The target was FliL, a flagellar protein from Methylomarinum, possibly represented here by a single domain. Its binding site lay mainly on beta strands rich in aromatic side chains, bordered by loops and helices. The binder was a helical miniprotein of 69 residues.

Target sequence: MLLLIIAGGVAVFFIKDKSVLKGDGSEALGQQAHADENAEATAQEFIYYELEQPLRVNFPKGSSANLIEIRVAFLVDHEEAEEALEKHEPMIINNLLMTISAAGADKLKLTEGKNELRAKILEETGKVMKKMTGKNAVKEIFFTAFVMQ

Starting binder: DEEIELIEKYYPEEVAFILAEVKKLEAAIAAADEDDPDARRKKERRQKQIQILLAILRFQYREVRKELQ

In silico complex, binder last:
Amino acid sequence: MLLLIIAGGVAVFFIKDKSVLKGDGSEALGQQAHADENAEATAQEFIYYELEQPLRVNFPKGSSANLIEIRVAFLVDHEEAEEALEKHEPMIINNLLMTISAAGADKLKLTEGKNELRAKILEETGKVMKKMTGKNAVKEIFFTAFVMQ
Amino acid sequence: DEEIELIEKYYPEEVAFILAEVKKLEAAIAAADEDDPDARRKKERRQKQIQILLAILRFQYREVRKELQ
Repeated sequence: MLLLIIAGGVAVFFIKDKSVLKGDGSEALGQQAHADENAEATAQEFIYYELEQPLRVNFPKGSSANLIEIRVAFLVDHEEAEEALEKHEPMIINNLLMTISAAGADKLKLTEGKNELRAKILEETGKVMKKMTGKNAVKEIFFTAFVMQ
Repeated sequence: DEEIELIEKYYPEEVAFILAEVKKLEAAIAAADEDDPDARRKKERRQKQIQILLAILRFQYREVRKELQ
């Protein structure tokens, strides 16, 4: 059950996103997004960007873990969004470090807490992208590492 | 293969999506025009994309392994 909840959250998002993608190919997806994003999506494949630095947070004494290390990759639908992620990575990292710290070690050990963190990372990064580029092009996030000690 | 079969059992739709993305990138590499002056850059970019997708699959495999222990 726990495994399904973690991957189930990601799988449910992919199912919803895939049904949008299953229109008549990439054109259907591009047409359902904003006009600028439609033009970008029509011209390009899905793009994956992994943050170059891991997110490392130390937790206060008495927490159920001393530290956490998380690696994150983003799915965007156009090259300009990937470039913006790369350009603004330091700001994104700082915001995510605060988000992880606020979630707390006890919660992040639980599947529900990991799913909540995944949603928060998507939300916070989306806010940065909208602020910096005028639109939220971030479609999904993936963990590529999640280690608690 | 055994690793993919395990995560496919628990997350068939996500694994199928990621594998389809890998196959699209591999096909694009194979179809690349050698006369294109950007061919090396495009190939390297696509290979990097594949590595990220494989890293996602490796993470999913580790998570499934943890829950089965």

Every structure and outcome described here was computed, not measured. Each variant was compared with the parent sequence, the best design up to that point. Residues belong to the binder unless assigned to the target.

## Variant 1

Tyrosine went in place of Gln49 and asparagine in place of Ile52, both in helix 3. Gln49 had touched target Ile47 and Tyr48, hydrogen-bonding to the latter's backbone, while Ile52 had covered target Tyr48, Tyr49 and Glu50. Predicted binding was far weaker, and the pair was discarded. No reliable pose emerged. Polar asparagine may have suited this aromatic patch poorly, but neither mutation was isolated.

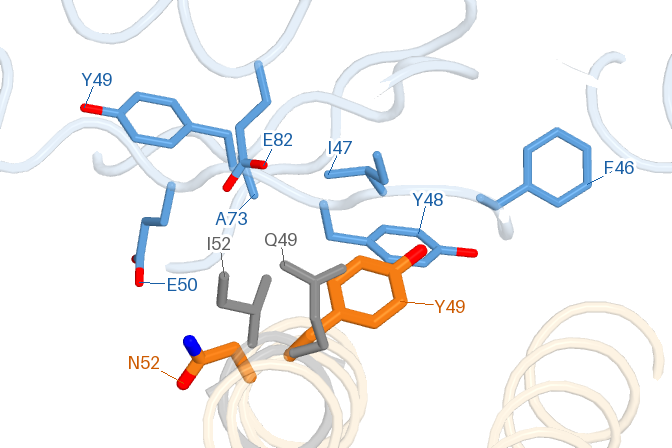
Tyr49 and Asn52 (orange) and the old side chains (gray), overlaid on the earlier pose near target Ile47 to Glu50 (blue). Each close-up shows one of several predicted models, with close polar atoms joined by dashes; only those that persist from model to model count as bonds in the text.

## Variant 2

Lysine was put in place of Leu25, a helix 2 residue without a steady target contact. The variant was predicted to bind better and became the parent sequence. Lys25 lay against target Tyr48, formed a salt bridge with target Glu45 and hydrogen-bonded to the backbone of target Phe46. Arg46 also paired with target Glu45, although Gln49 lost its hydrogen bond. Lysine's reach and positive tip probably suited this acidic loop.

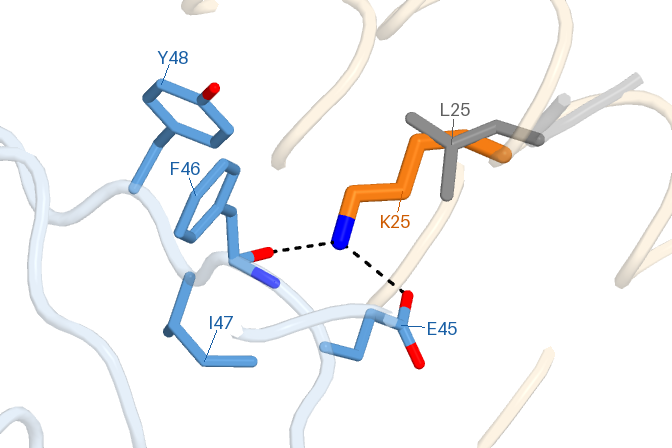
Lysine in place of Leu25, beside target Glu45, Phe46 and Tyr48.

## Variant 3

Tryptophan in place of Ile52 altered the side chain covering target Tyr48 to Glu50. It was predicted to destabilize the complex greatly and was dropped. Trp52 kept those neighbors and even hydrogen-bonded to target Glu50, so the contacts did not explain the loss. Its bulk may have kept the helix from seating well.

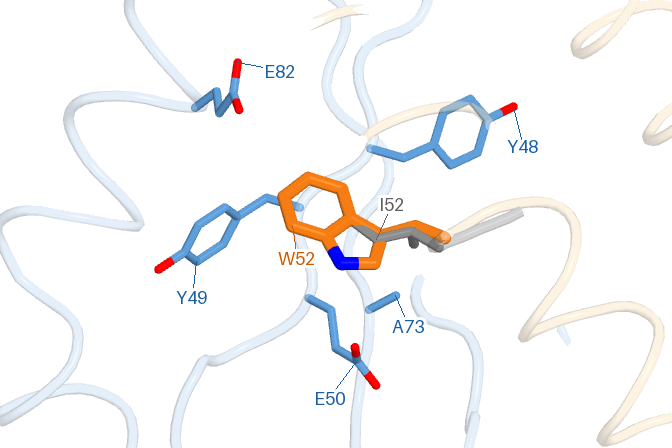
Tryptophan in place of Ile52, near target Tyr48, Tyr49 and Glu50.

## Variant 4

Arg45, in helix 3, touched target Glu79 and formed a salt bridge with target Glu82. With lysine in its place, predicted binding was about the same, and the parent sequence stayed. Lys45 preserved the bridge, suggesting that either positive side chain served.

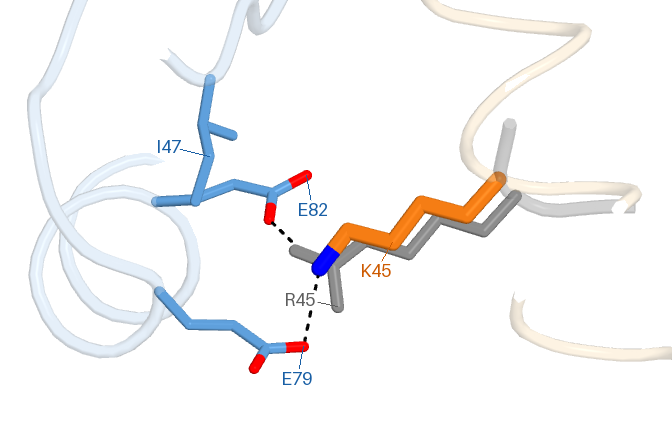
Lysine in place of Arg45, near target Glu79 and Glu82.

## Variant 5

Next came arginine in place of Lys66, which sat near the like charge of target Lys114. Predicted stability hardly changed, and the mutation was not kept. Arg66 made no steady contact, so any repulsion relieved was probably minor.

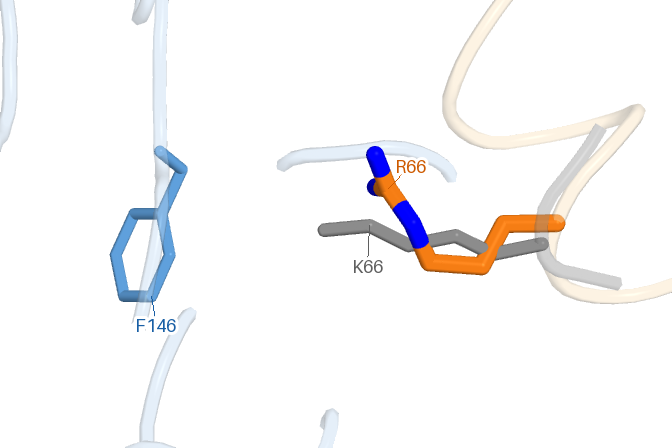
Arginine in place of Lys66, with target Phe146.

## Variant 6

This variant had valine in place of Ile56 and tyrosine in place of Phe59. These helix 3 residues had rested on target Phe142 and target Phe143 to Phe146, respectively. The pair was predicted to stabilize the complex and was carried forward. Both kept their partners, while the pose shifted, Gln49 regained its hydrogen bond and Phe17 reached target Val10. The helix may have fitted the strand better, though neither mutation could be credited alone.

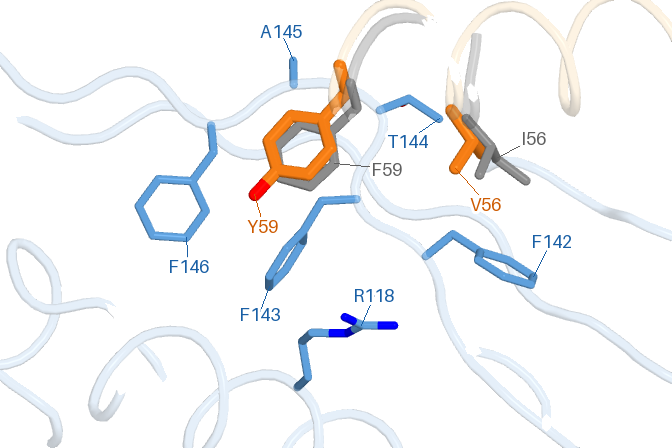
Valine in place of Ile56 and tyrosine in place of Phe59, near target Arg118 and Phe142 to Phe146.

## Variant 7

Lysine in place of Arg45 returned, now with glutamate in place of Leu54. Arg45 had bridged target Glu79 and Glu82, whereas Leu54 had no steady target partner. Predicted binding was stronger, and both mutations entered the parent sequence. In a shifted pose, Lys45 kept both bridges and Glu54 remained out of contact, leaving the gain unexplained. Lysine's earlier neutrality hinted at position 54, but glutamate was never tested alone.

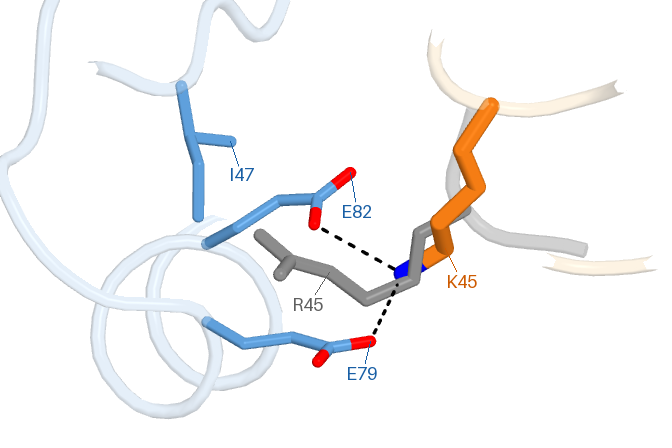
Lysine in place of Arg45, beside target Glu79 and Glu82.

## Variant 8

Glutamate was put in place of Arg46, which paired with target Glu45, and valine in place of Gln49, which contacted target Ile47 and Tyr48. The variant was predicted to bind far worse and was rejected. Glu46 faced a like charge, Val49 touched only target Tyr48, and both Lys25 and Ile52 slipped off that ring. Repulsion and reduced packing probably contributed, in unknown proportions.

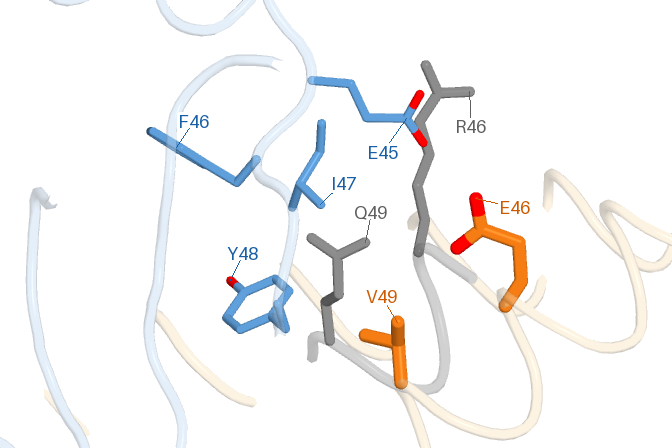
Glutamate in place of Arg46 and valine in place of Gln49, near target Glu45 to Tyr48.

## Variant 9

Phenylalanine in place of Gln49 again changed the residue against target Ile47 and Tyr48, this time alone. Predicted binding held about level, and glutamine stayed. Phe49 touched both neighbors without the backbone hydrogen bond, suggesting that packing could make up for that bond.

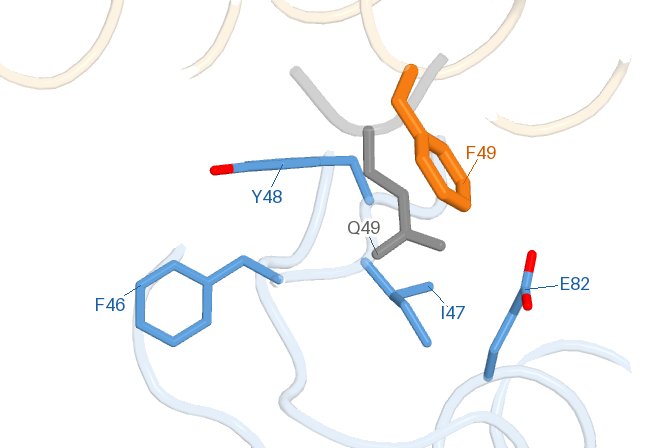
Phenylalanine in place of Gln49, beside target Ile47 and Tyr48.

## Variant 10

Glu13, in helix 2, had no steady target contact in the parent sequence. Leucine in its place left predicted stability much the same and was not adopted. Leu13 only grazed target Ala11, probably burying too little surface to matter.

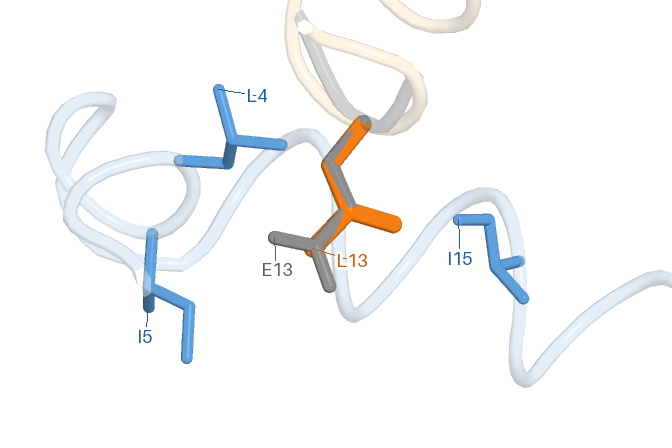
Leucine in place of Glu13, with the old binder overlaid on the new pose, near target Leu4, Ile5 and Ile15.

## Variant 11

Methionine went in place of Glu63, the helix 3 partner in a salt bridge with target Lys114. The variant was predicted to bind about equally well, so glutamate remained. Met63 rested against that lysine, perhaps exchanging charge pairing for nonpolar contact of similar value.

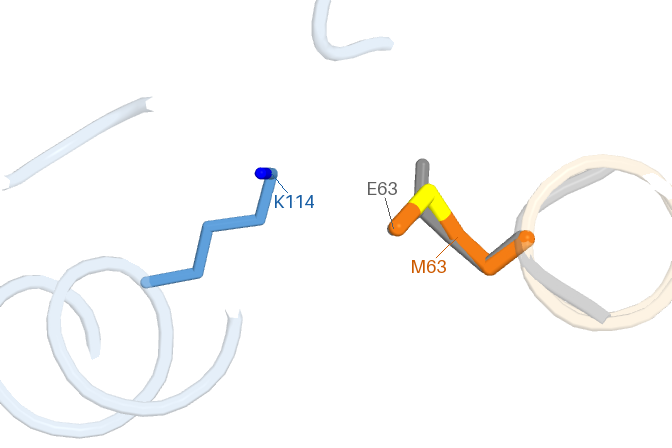
Methionine in place of Glu63, with the old binder overlaid on the new pose, beside target Lys114.

## Variant 12

Tyrosine was tried in place of Val22, a helix 2 residue with no steady hold on the target. Predicted binding was much weaker, and the mutation was discarded. Tyr22 made no steady contact either, but the pose moved. The ring may have disturbed the binder's own packing.

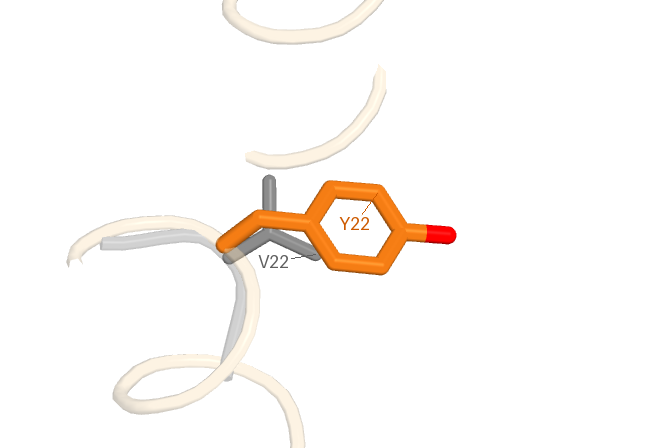
Tyrosine in place of Val22, with the old binder overlaid on the new pose and no target residue nearby.

## Variant 13

Phenylalanine in place of Val56 enlarged the side chain against target Phe142. Predicted stability was essentially unchanged, and valine was retained. Phe56 kept that contact, while Arg62 lost a hydrogen bond to the backbone of target Thr144. The position appeared to accept hydrophobic residues of different sizes.

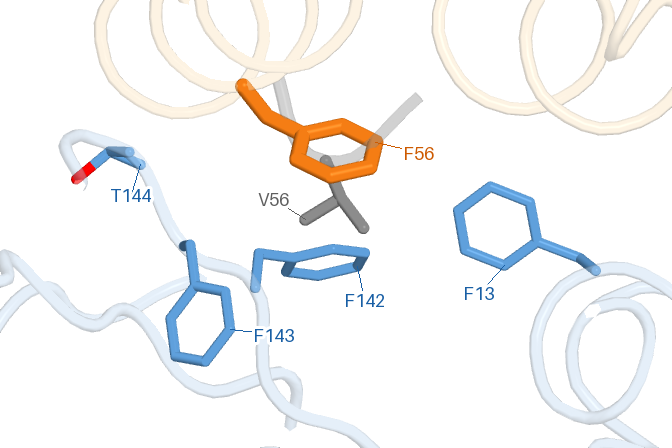
Phenylalanine in place of Val56, near target Phe142 to Thr144.

## Variant 14

This variant combined valine in place of the N-terminal Asp1 with arginine in place of Glu54, neither of which had steadily touched the target. The pair was predicted to destabilize the complex and was dropped. The new residues also stayed out of contact. Both removed negative charge, which may have mattered indirectly, but their effects were not separated.

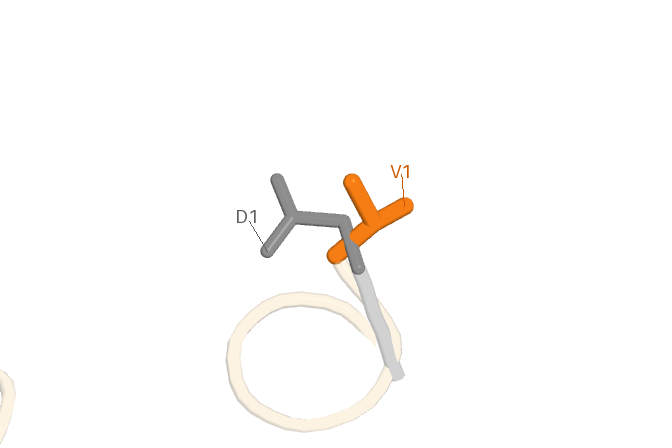
Valine in place of Asp1, with the old binder overlaid on the new pose and no target residue nearby.

## Variant 15

Phenylalanine went in place of Val22, which still lacked a steady target contact. The variant was predicted to bind far worse and was rejected. The pose shifted without Phe22 engaging the target. Since tyrosine had behaved alike, ring bulk seemed a likelier cause than the hydroxyl group.

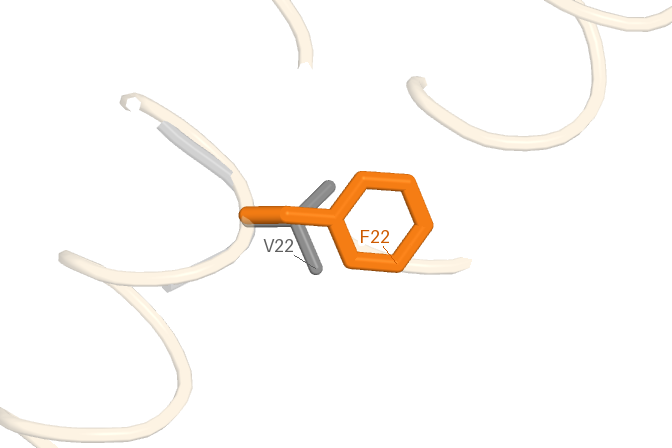
Phenylalanine in place of Val22, with the old binder overlaid on the new pose and no target residue nearby.

## Variant 16

Tyrosine was put in place of Gln60, a helix 3 residue with no steady target partner. Predicted binding was stronger, and the mutation was kept. Tyr60 made no steady contact itself, but in the shifted pose Ile18 reached target Phe142, while Ile52 left target Tyr49 and Arg62 lost its hydrogen bond. The benefit was probably indirect.

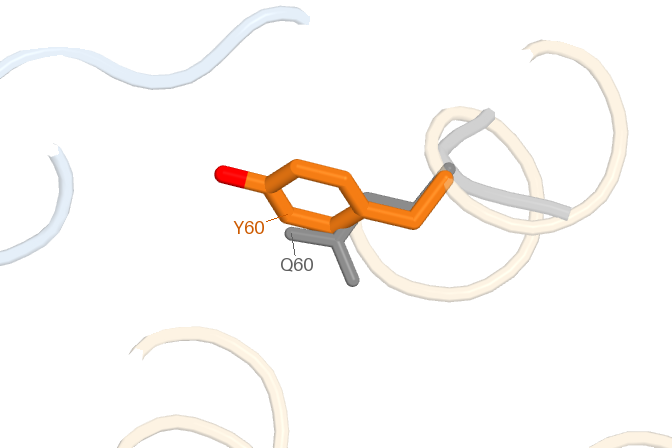
Tyrosine in place of Gln60, with the old binder overlaid on the new pose and no target residue nearby.

## What the predictions favored

Variant 16 was the best design, predicted to bind far better than the starting binder, with a confidently modelled interface. It carried Lys25, Lys45, Glu54, Val56, Tyr59 and Tyr60.

Final binder: DEEIELIEKYYPEEVAFILAEVKKKEAAIAAADEDDPDARRKKEKRQKQIQILEAVLRYYYREVRKELQ

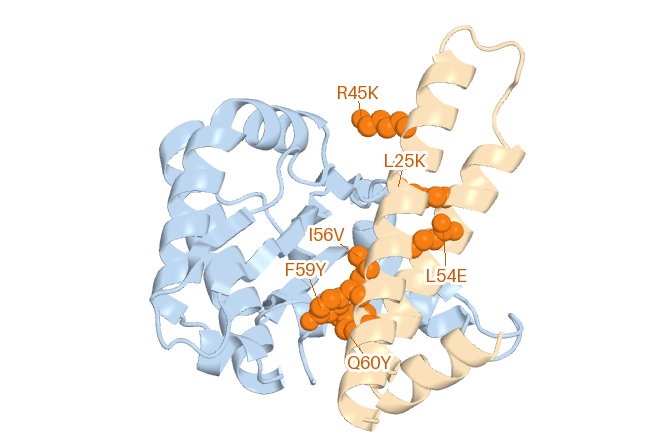
The final complex, with the target pale blue, the binder pale orange and the side chains changed from the start as orange spheres.

The predictions favored hydrophobic cover for the target's aromatic residues. Phe17, Ile18 and Val56 met target Phe142, while Ile52 and Leu53 met target Tyr48, to which Glu21 hydrogen-bonded. Tyr59 lay across target Phe143, Thr144 and Phe146 and hydrogen-bonded to target Arg118. Position 49 accepted glutamine or phenylalanine, both long enough to touch target Ile47 and Tyr48.

Around this center, the predictions favored positive side chains facing acidic ones: Lys25 and Arg46 at target Glu45, and lysine or arginine at position 45 near target Glu79 and Glu82. Away from direct contact, they favored tyrosine at position 60 and, less certainly, glutamate at 54. They argued against aromatic rings at 22 and tryptophan at 52 and, on the evidence of paired mutations only, against asparagine at 52 and a negative charge at 46.